Client: The target is bacterial uroporphyrin-III C-methyltransferase.

Target sequence: MKIRLKRAYDAPQDDDGFRILVDRLWPRGVARDSARIDLWLKEIAPGDELRKWFAHEPAKWTEFRDRYFQELGDNPDAVGQLMMHVRRGLVTLVYGAKDREHNNAVALKEYLEKYLYCQMDN

Starting minibinder: HYSRKFLELLEKALNAIREIIREGKELKIKMVTITFEGEPYVVLSVGRPFFIFPGSEAEAVRKAVEEVLEAQ

Predicted structure:
């Protein structure tokens, strides 16, 4: 399973594979025609209340991650769609947050790697 | 007439359900059908872990889950 993370403000590269934006809002200042976002999956983003409560505070990381995992477990439609792309090949999750270690994309990658079981073929 | 891979994954999902029941924890099961590139798939969420099956197996998955829940 190949899942990569990249900030929306970092330059896209040809070897990023399928680029999925996982924020609810489009990153400010990133031009749509140069971002090379293949899919904007807003539905996978943390809920607004959770995002506001976290406010990028590292001390809240463990609780944010656990609460986001609960939201993901309650959202099989969005998680299923995302995982089907991951099973096809390399996916880069694109995010806007400045903190590269404590953000929604990091938590989402961890969830998919730890809690997904998939059987594709007949 | 189910494939070995399907039955192995289904049993893993059913065992996850049985473990939650054995531990006395809250059981949260969701099952939805999604379409990806024109093909159906079933997504079964058992709290935190989730399992994806071909859409052709949806009824078999539903029945197996119901049987485990009725056995409790």
């Amino acid at each position: 399973m190949k899942i990569r993370l990249k900030r929306a403000y970092d330059a896209p590269q040809d070897d990023d594979g399928f680029r999925i934006l996982v924020d609810r809002l489009w990153p400010r200042g990133v031009a749509r025609d140069s971002a090379r976002i293949d899919l904007w999956l807003k539905e996978i983003a943390p809920g607004d209340e959770l995002r506001k409560w976290f406010a990028h505070e590292p001390a809240k990381w463990t609780e944010f991650r656990d609460r986001y995992f609960q939201e993901l477990g309650d959202n099989p439609d969005a998680v299923g769609q995302l995982m089907m792309h991951v099973r096809r090949g390399l996916v880069t999750l694109v995010y806007g947050a400045k903190d590269r270690e404590h953000n929604n994309a990091v938590a989402l990658k961890e969830y998919l790697e730890k809690y997904l079981y998939c059987q594709m073929d007949n | 007439h189910y494939s070995r891979k399907f039955l192995e994954l289904l049993e893993k999902a059913l065992n996850a359900i049985r473990e939650i029941i054995r531990e006395g924890k809250e059981l949260k099961i969701k099952m939805v059908t999604i379409t990806f590139e024109g093909e159906p798939y079933v997504v079964l969420s058992v709290g935190r872990p989730f399992f994806i099956f071909p859409g052709s197996e949806a009824e078999a998955v539903r029945k197996a889950v119901e049987e485990v829940l009725e056995a409790q």

Consultant: All structures and binding effects here come from computation rather than measurement.

Client: Would a binder with Arg48Met and Phe50His outcompete the starting design?

Consultant: Yes, it is predicted to. The binder's Met48 keeps arginine's contacts and adds packing against the target's Gln70 and Tyr111. His50 preserves the backbone pairing with target Tyr115 and Tyr117, while its polar ring hydrogen-bonds to Tyr111 and the Leu72 backbone, which phenylalanine's cannot do. Either substitution could be responsible, and both enter the current lead.

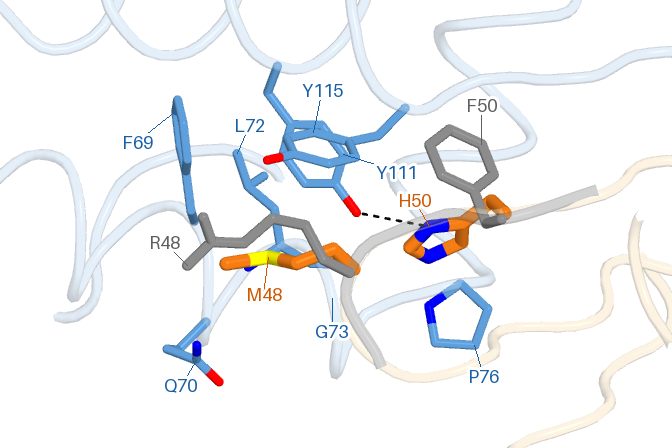
Arg48Met and Phe50His, with old side chains gray, new ones orange and target residues blue, including Gln70, Leu72 and Tyr111. The close-ups each come from a single predicted structure, whose polar contacts are dashed; the description keeps to bonds found in a majority of the models.

Client: Are Glu37Gln and Phe51Trp together likely to harm binding?

Consultant: Yes, they are predicted to be harmful, so neither stays. Binder residue 37 trades its salt bridge with target Arg88 for a hydrogen bond and packing. Trp51 still meets target Tyr117, but the binder's Lys12 loses touch with that tyrosine. The larger ring may crowd its neighbours, though this step cannot separate the substitutions.

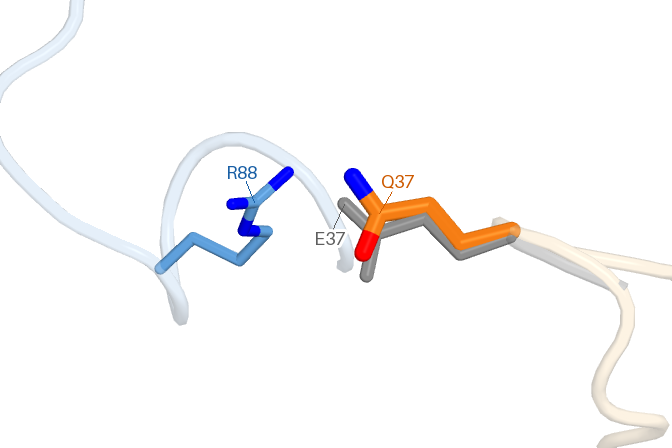
Glu37Gln beside target Arg88.

Client: What is the net effect of Pro49Phe on binding?

Consultant: A predicted net gain. Proline touches only the target's Tyr117, whereas phenylalanine lies against Tyr115 as well. Spanning both aromatic rings probably accounts for the benefit, and Phe49 joins the current lead.

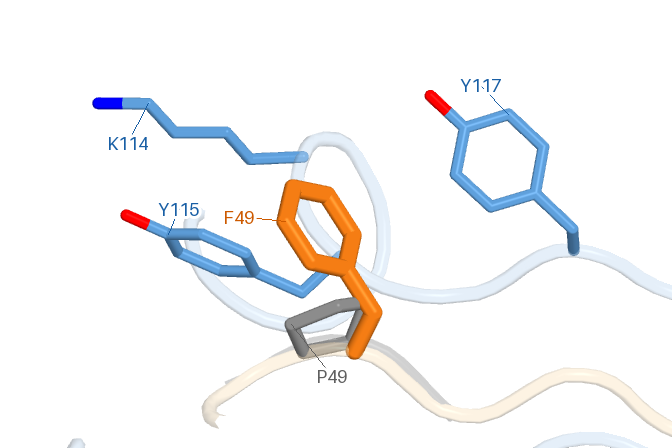
Pro49Phe with target Lys114, Tyr115 and Tyr117.

Client: Would a variant with Lys30Glu and Phe36Val outcompete the current lead?

Consultant: No, it is predicted to lose by a wide margin, and is dropped. Glu30 gives up lysine's hydrogen bond to the target's Asp74 backbone. The binder's Phe36 covers Met84, His85 and Arg88 along a target helix, while the smaller valine reaches only Gln81 and Met84. Either loss could matter.

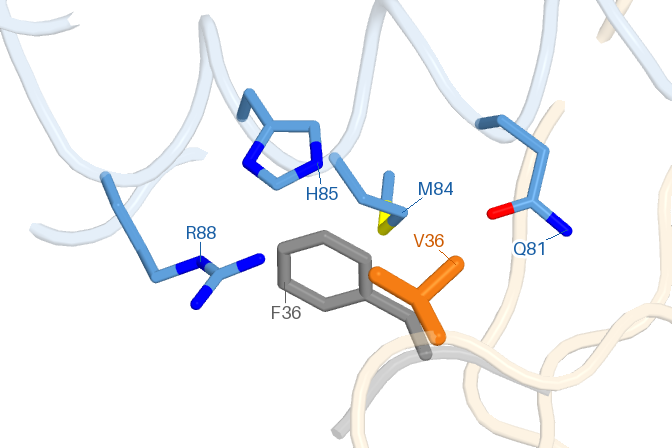
Phe36Val with target Gln81, Met84, His85 and Arg88.

Client: Is Ala16Val likely to be harmful?

Consultant: No, it is predicted to be neutral. This position in the binder's first helix makes no lasting target contact with either side chain. The current lead is unchanged.

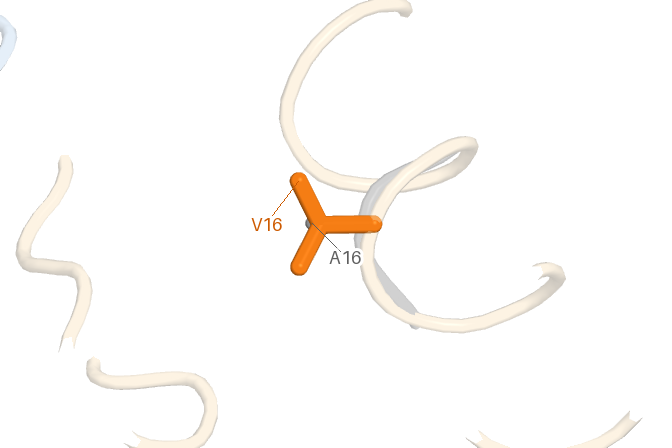
Ala16Val, with no target residue near enough to draw.

Client: What is the net effect of Leu9Ala?

Consultant: A net loss in predicted binding, so leucine stays. From that same binder helix, Leu9 reaches the target strand at Tyr117, Cys118 and Gln119. Alanine retains only Gln119 and is probably too short to cover this patch.

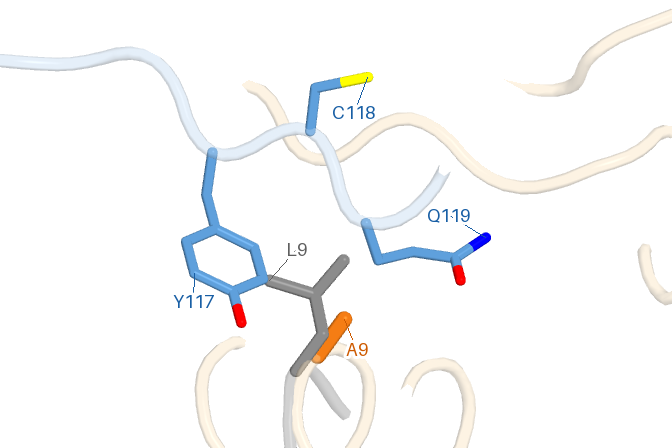
Leu9Ala with target Tyr117, Cys118 and Gln119.

Client: Would Phe6Tyr with Val32Ile outcompete the current lead?

Consultant: Plausibly not; they look evenly matched in the predictions. Binder residue 6 loses its contact with target Gln119, while Ile32 keeps target Pro76 and extends to Asp77. The changes may cancel, or each may matter little. Neither is kept.

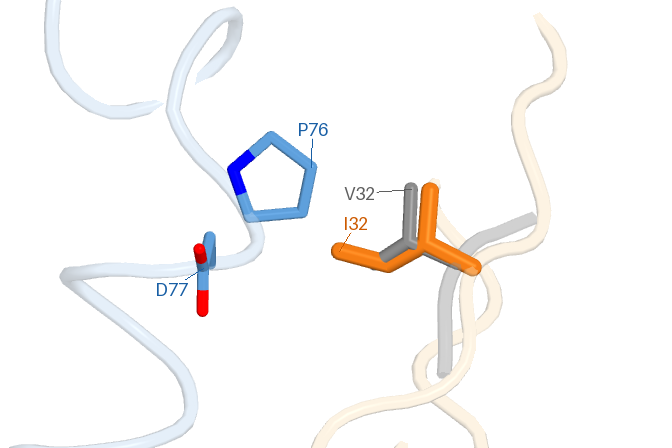
Val32Ile with target Pro76 and Asp77.

Client: Is Lys12Leu likely to hurt binding?

Consultant: No, the expected effect is neutral, and Lys12 remains. Both side chains rest against the target's Tyr117, suggesting that this contact relies on lysine's hydrocarbon stretch more than its charge.

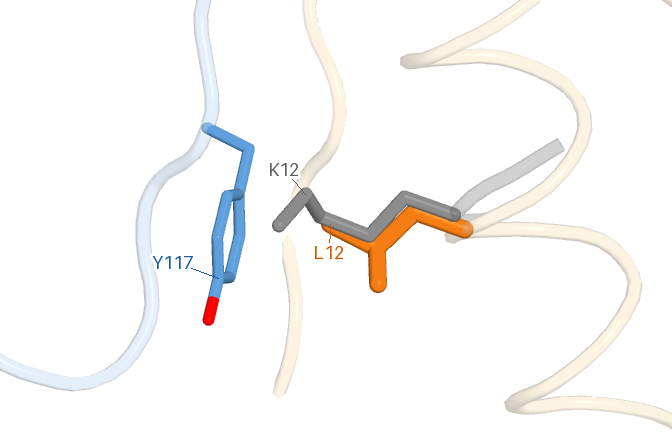
Lys12Leu beside target Tyr117.

Client: What does Lys5Arg do to binding overall?

Consultant: No net effect is predicted. The binder's lysine only grazes target Met120 and Asn122, while arginine forms a salt bridge with Asp121. A charge pair so near the target's chain end may be too mobile to add much. Lysine stays.

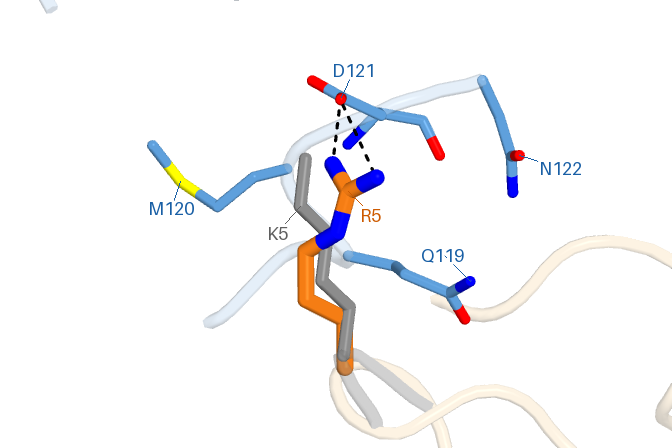
Lys5Arg with target Gln119, Met120, Asp121 and Asn122.

Client: Would Phe36Asp plus Tyr41Met outcompete the current lead?

Consultant: No, the pair is expected to lose and is set aside. Asp36 abandons the target's Met84, His85 and Arg88 and merely brushes Gln81. Met41 keeps target Met84 and adds Arg87, which also forms a salt bridge with the binder's Glu39. Those gains may not repay the missing ring, though the substitutions are not separated here.

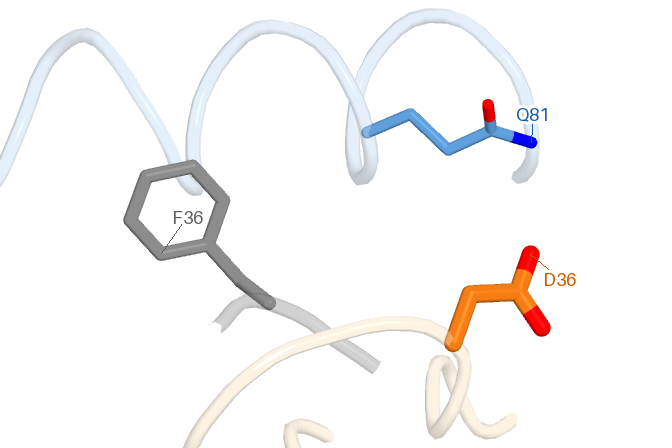
Phe36Asp near target Gln81, with the old binder laid onto the new pose.

Client: Is Phe49Leu likely to be harmful?

Consultant: Yes, the prediction is weaker binding, so Phe49 stays. Leucine holds the target's Tyr115 but loses Tyr117. Like proline, it reaches only part of the tyrosine pair, supporting the idea that this binder position should span both.

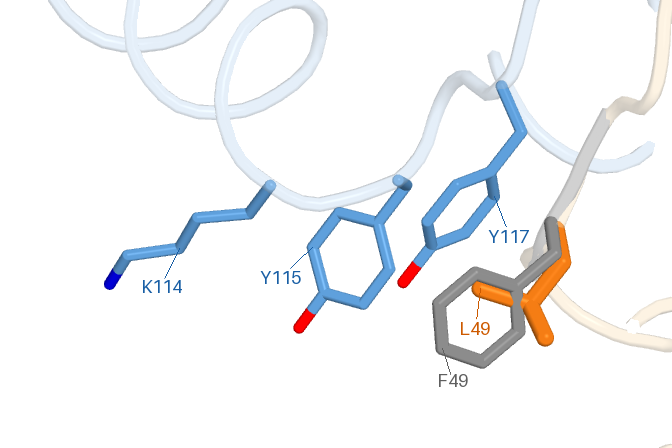
Phe49Leu with target Lys114, Tyr115 and Tyr117.

Client: What is the net effect of Ser3Ala?

Consultant: None is predicted. This serine in a binder loop scarcely reaches target Gln119, and alanine has no steady contact, so there seems little to lose. The substitution is not kept.

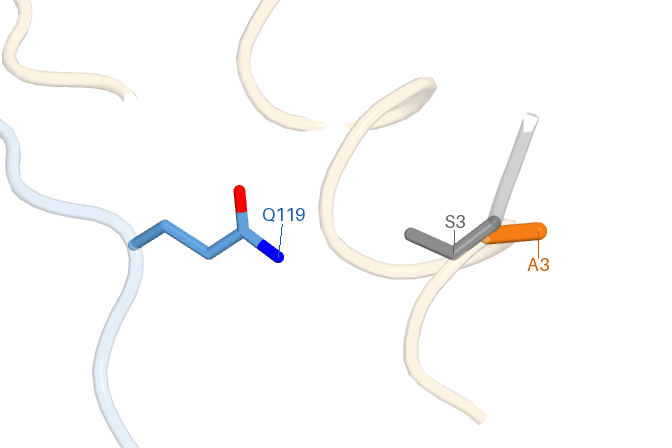
Ser3Ala near target Gln119.

Client: Would Phe36Ile with Glu37Asn outcompete the current lead?

Consultant: No, it is predicted to lose heavily, and both are discarded. Like valine, Ile36 contacts target Gln81 and Met84 but misses His85 and Arg88. Asn37 loses the salt bridge and hardly reaches Arg88, and the binder's Thr35 backbone loses its hydrogen bond to Gln81. Together they appear to loosen the hold on this target helix.

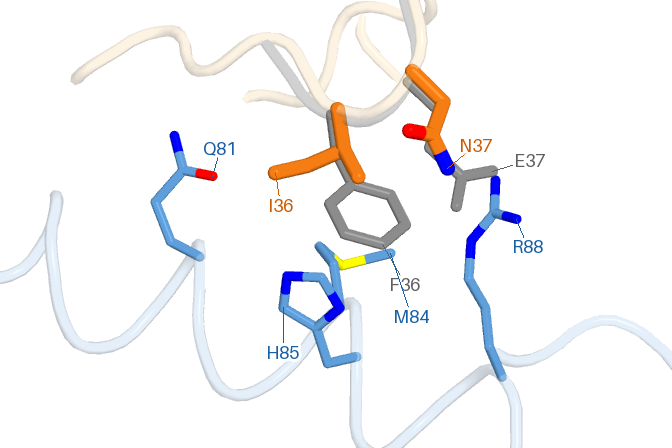
Phe36Ile and Glu37Asn with target Gln81, Met84, His85 and Arg88.

Client: Are Ala16Val and Met48Leu together likely to harm binding?

Consultant: No, they are predicted to be beneficial, and both enter the current lead. Val16 still has no steady target contact. Leu48, like methionine, nestles among target Phe69, Gln70, Tyr111 and Tyr115, with its backbone hydrogen-bonded to Tyr111. Since Ala16Val alone looks neutral, leucine is the likelier contributor, but the contacts do not explain the gain.

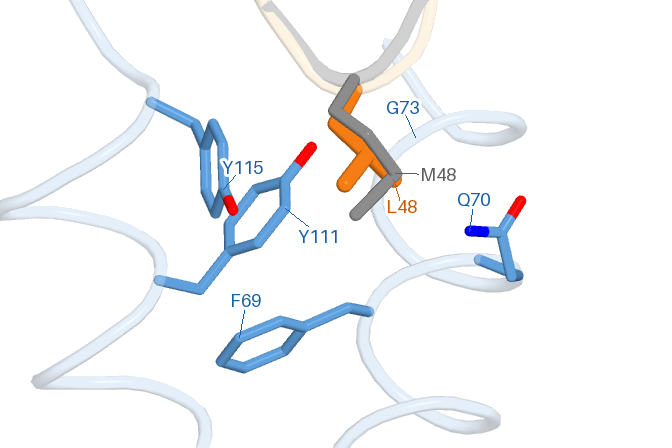
Met48Leu with target Phe69, Gln70, Gly73, Tyr111 and Tyr115.

Client: What is the net effect of Leu9Ile?

Consultant: No net change in modelled binding, so Leu9 remains. Isoleucine loses target Cys118 and Gln119 but, unlike alanine, keeps Tyr117. That may be the contact that matters, or the binder's Lys5 and Phe53 may compensate by meeting Gln119.

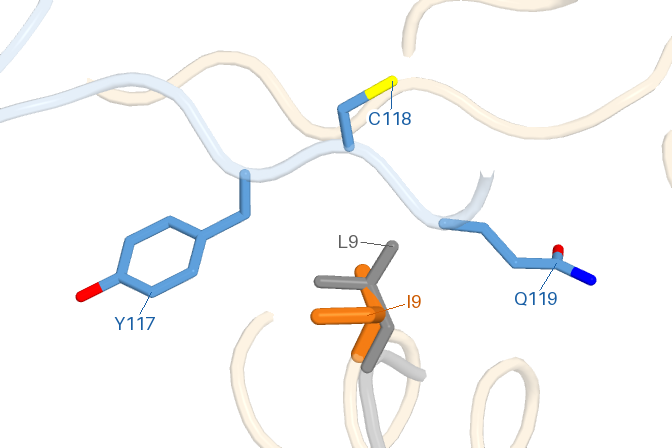
Leu9Ile with target Tyr117, Cys118 and Gln119.

Client: Would Ile34Tyr with Ile52Arg outcompete the current lead?

Consultant: No, it is expected to fall far behind, and neither is kept. Tyr34 sits against target Gly80 as isoleucine does. Arg52 preserves the strand pairing and the contact with target Cys118, but trades Met83 for Met84. The binder's Phe36 and Glu37 also lose their packing against target Arg88. A charge in a hydrophobic site or extra bulk over Gly80 could be to blame.

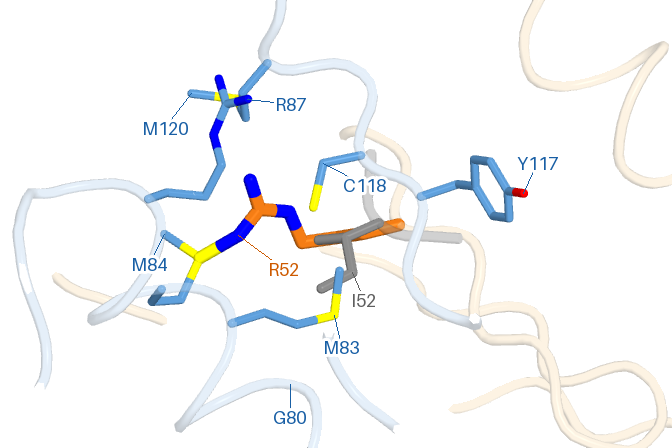
Ile52Arg with target residues including Met83, Met84 and Cys118.

Client: Is Glu37Ile likely to be harmful?

Consultant: No, it is predicted to be neutral, and Glu37 stays. Isoleucine loses the salt bridge but still leans against target Arg88. The charge pair therefore seems dispensable, which shifts suspicion toward Phe51Trp in the earlier step with Glu37Gln.

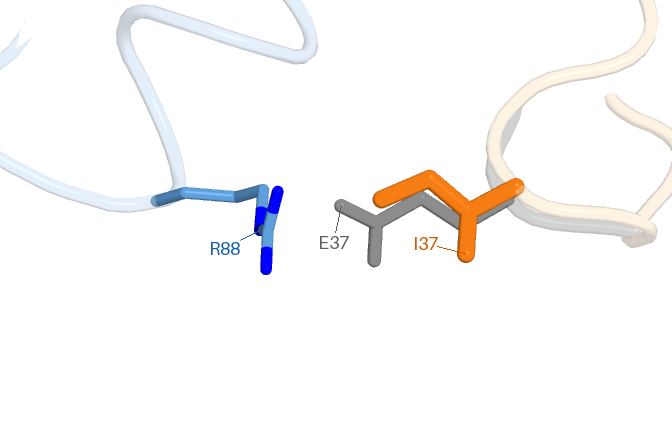
Glu37Ile beside target Arg88.

Client: What does Phe49Tyr do to binding overall?

Consultant: No net effect is expected. Either ring spans the target's Tyr115 and Tyr117, and the hydroxyl appears to add nothing, so Phe49 remains.

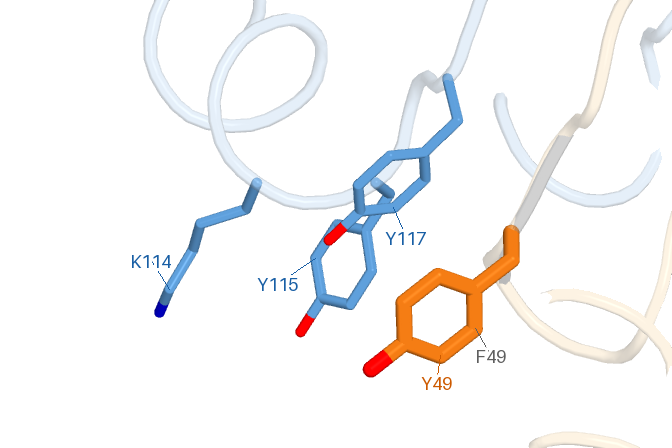
Phe49Tyr with target Lys114, Tyr115 and Tyr117.

Client: Which design comes out best overall?

Consultant: The one carrying Ala16Val, Arg48Leu, Pro49Phe and Phe50His. It is predicted to bind far better than the start, with a confidently modelled interface.

Final sequence: HYSRKFLELLEKALNVIREIIREGKELKIKMVTITFEGEPYVVLSVGLFHFIFPGSEAEAVRKAVEEVLEAQ

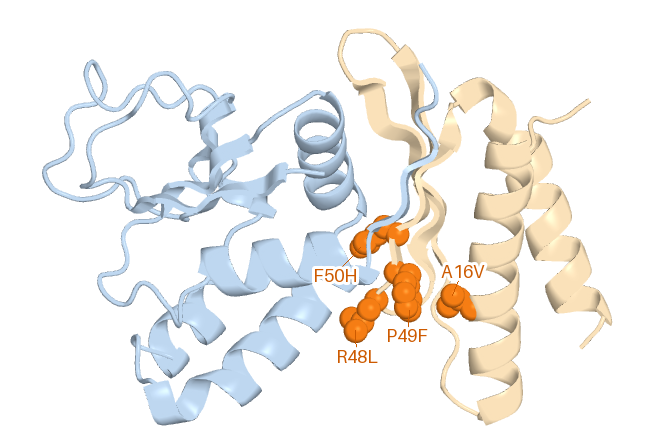
The final complex, with the target pale blue, the binder pale orange and side chains that differ from the start as orange spheres.

Client: What does this target want from a binder?

Consultant: The predictions favor a binder strand whose residues 50 and 52 pair with the target backbone at Tyr115, Tyr117 and Gln119. Around it, they favor leucine at binder position 48 among the target's aromatic rings, and phenylalanine or tyrosine at 49 spanning Tyr115 and Tyr117. Histidine at 50 supplies side-chain hydrogen bonds, though its benefit is never isolated. On the binder helix, they favor leucine or isoleucine at 9, reaching target Tyr117.

They also favor keeping the binder's Phe36 across target Met84, His85 and Arg88, and Ile52 against Met83. Every replacement of either fares worse, although always alongside another substitution. Salt bridges from binder positions 5 and 37 seem to count for little. The predictions argue against alanine at 9 and leucine or proline at 49 and, less certainly, against a smaller residue at 36, tryptophan at 51 or arginine at 52.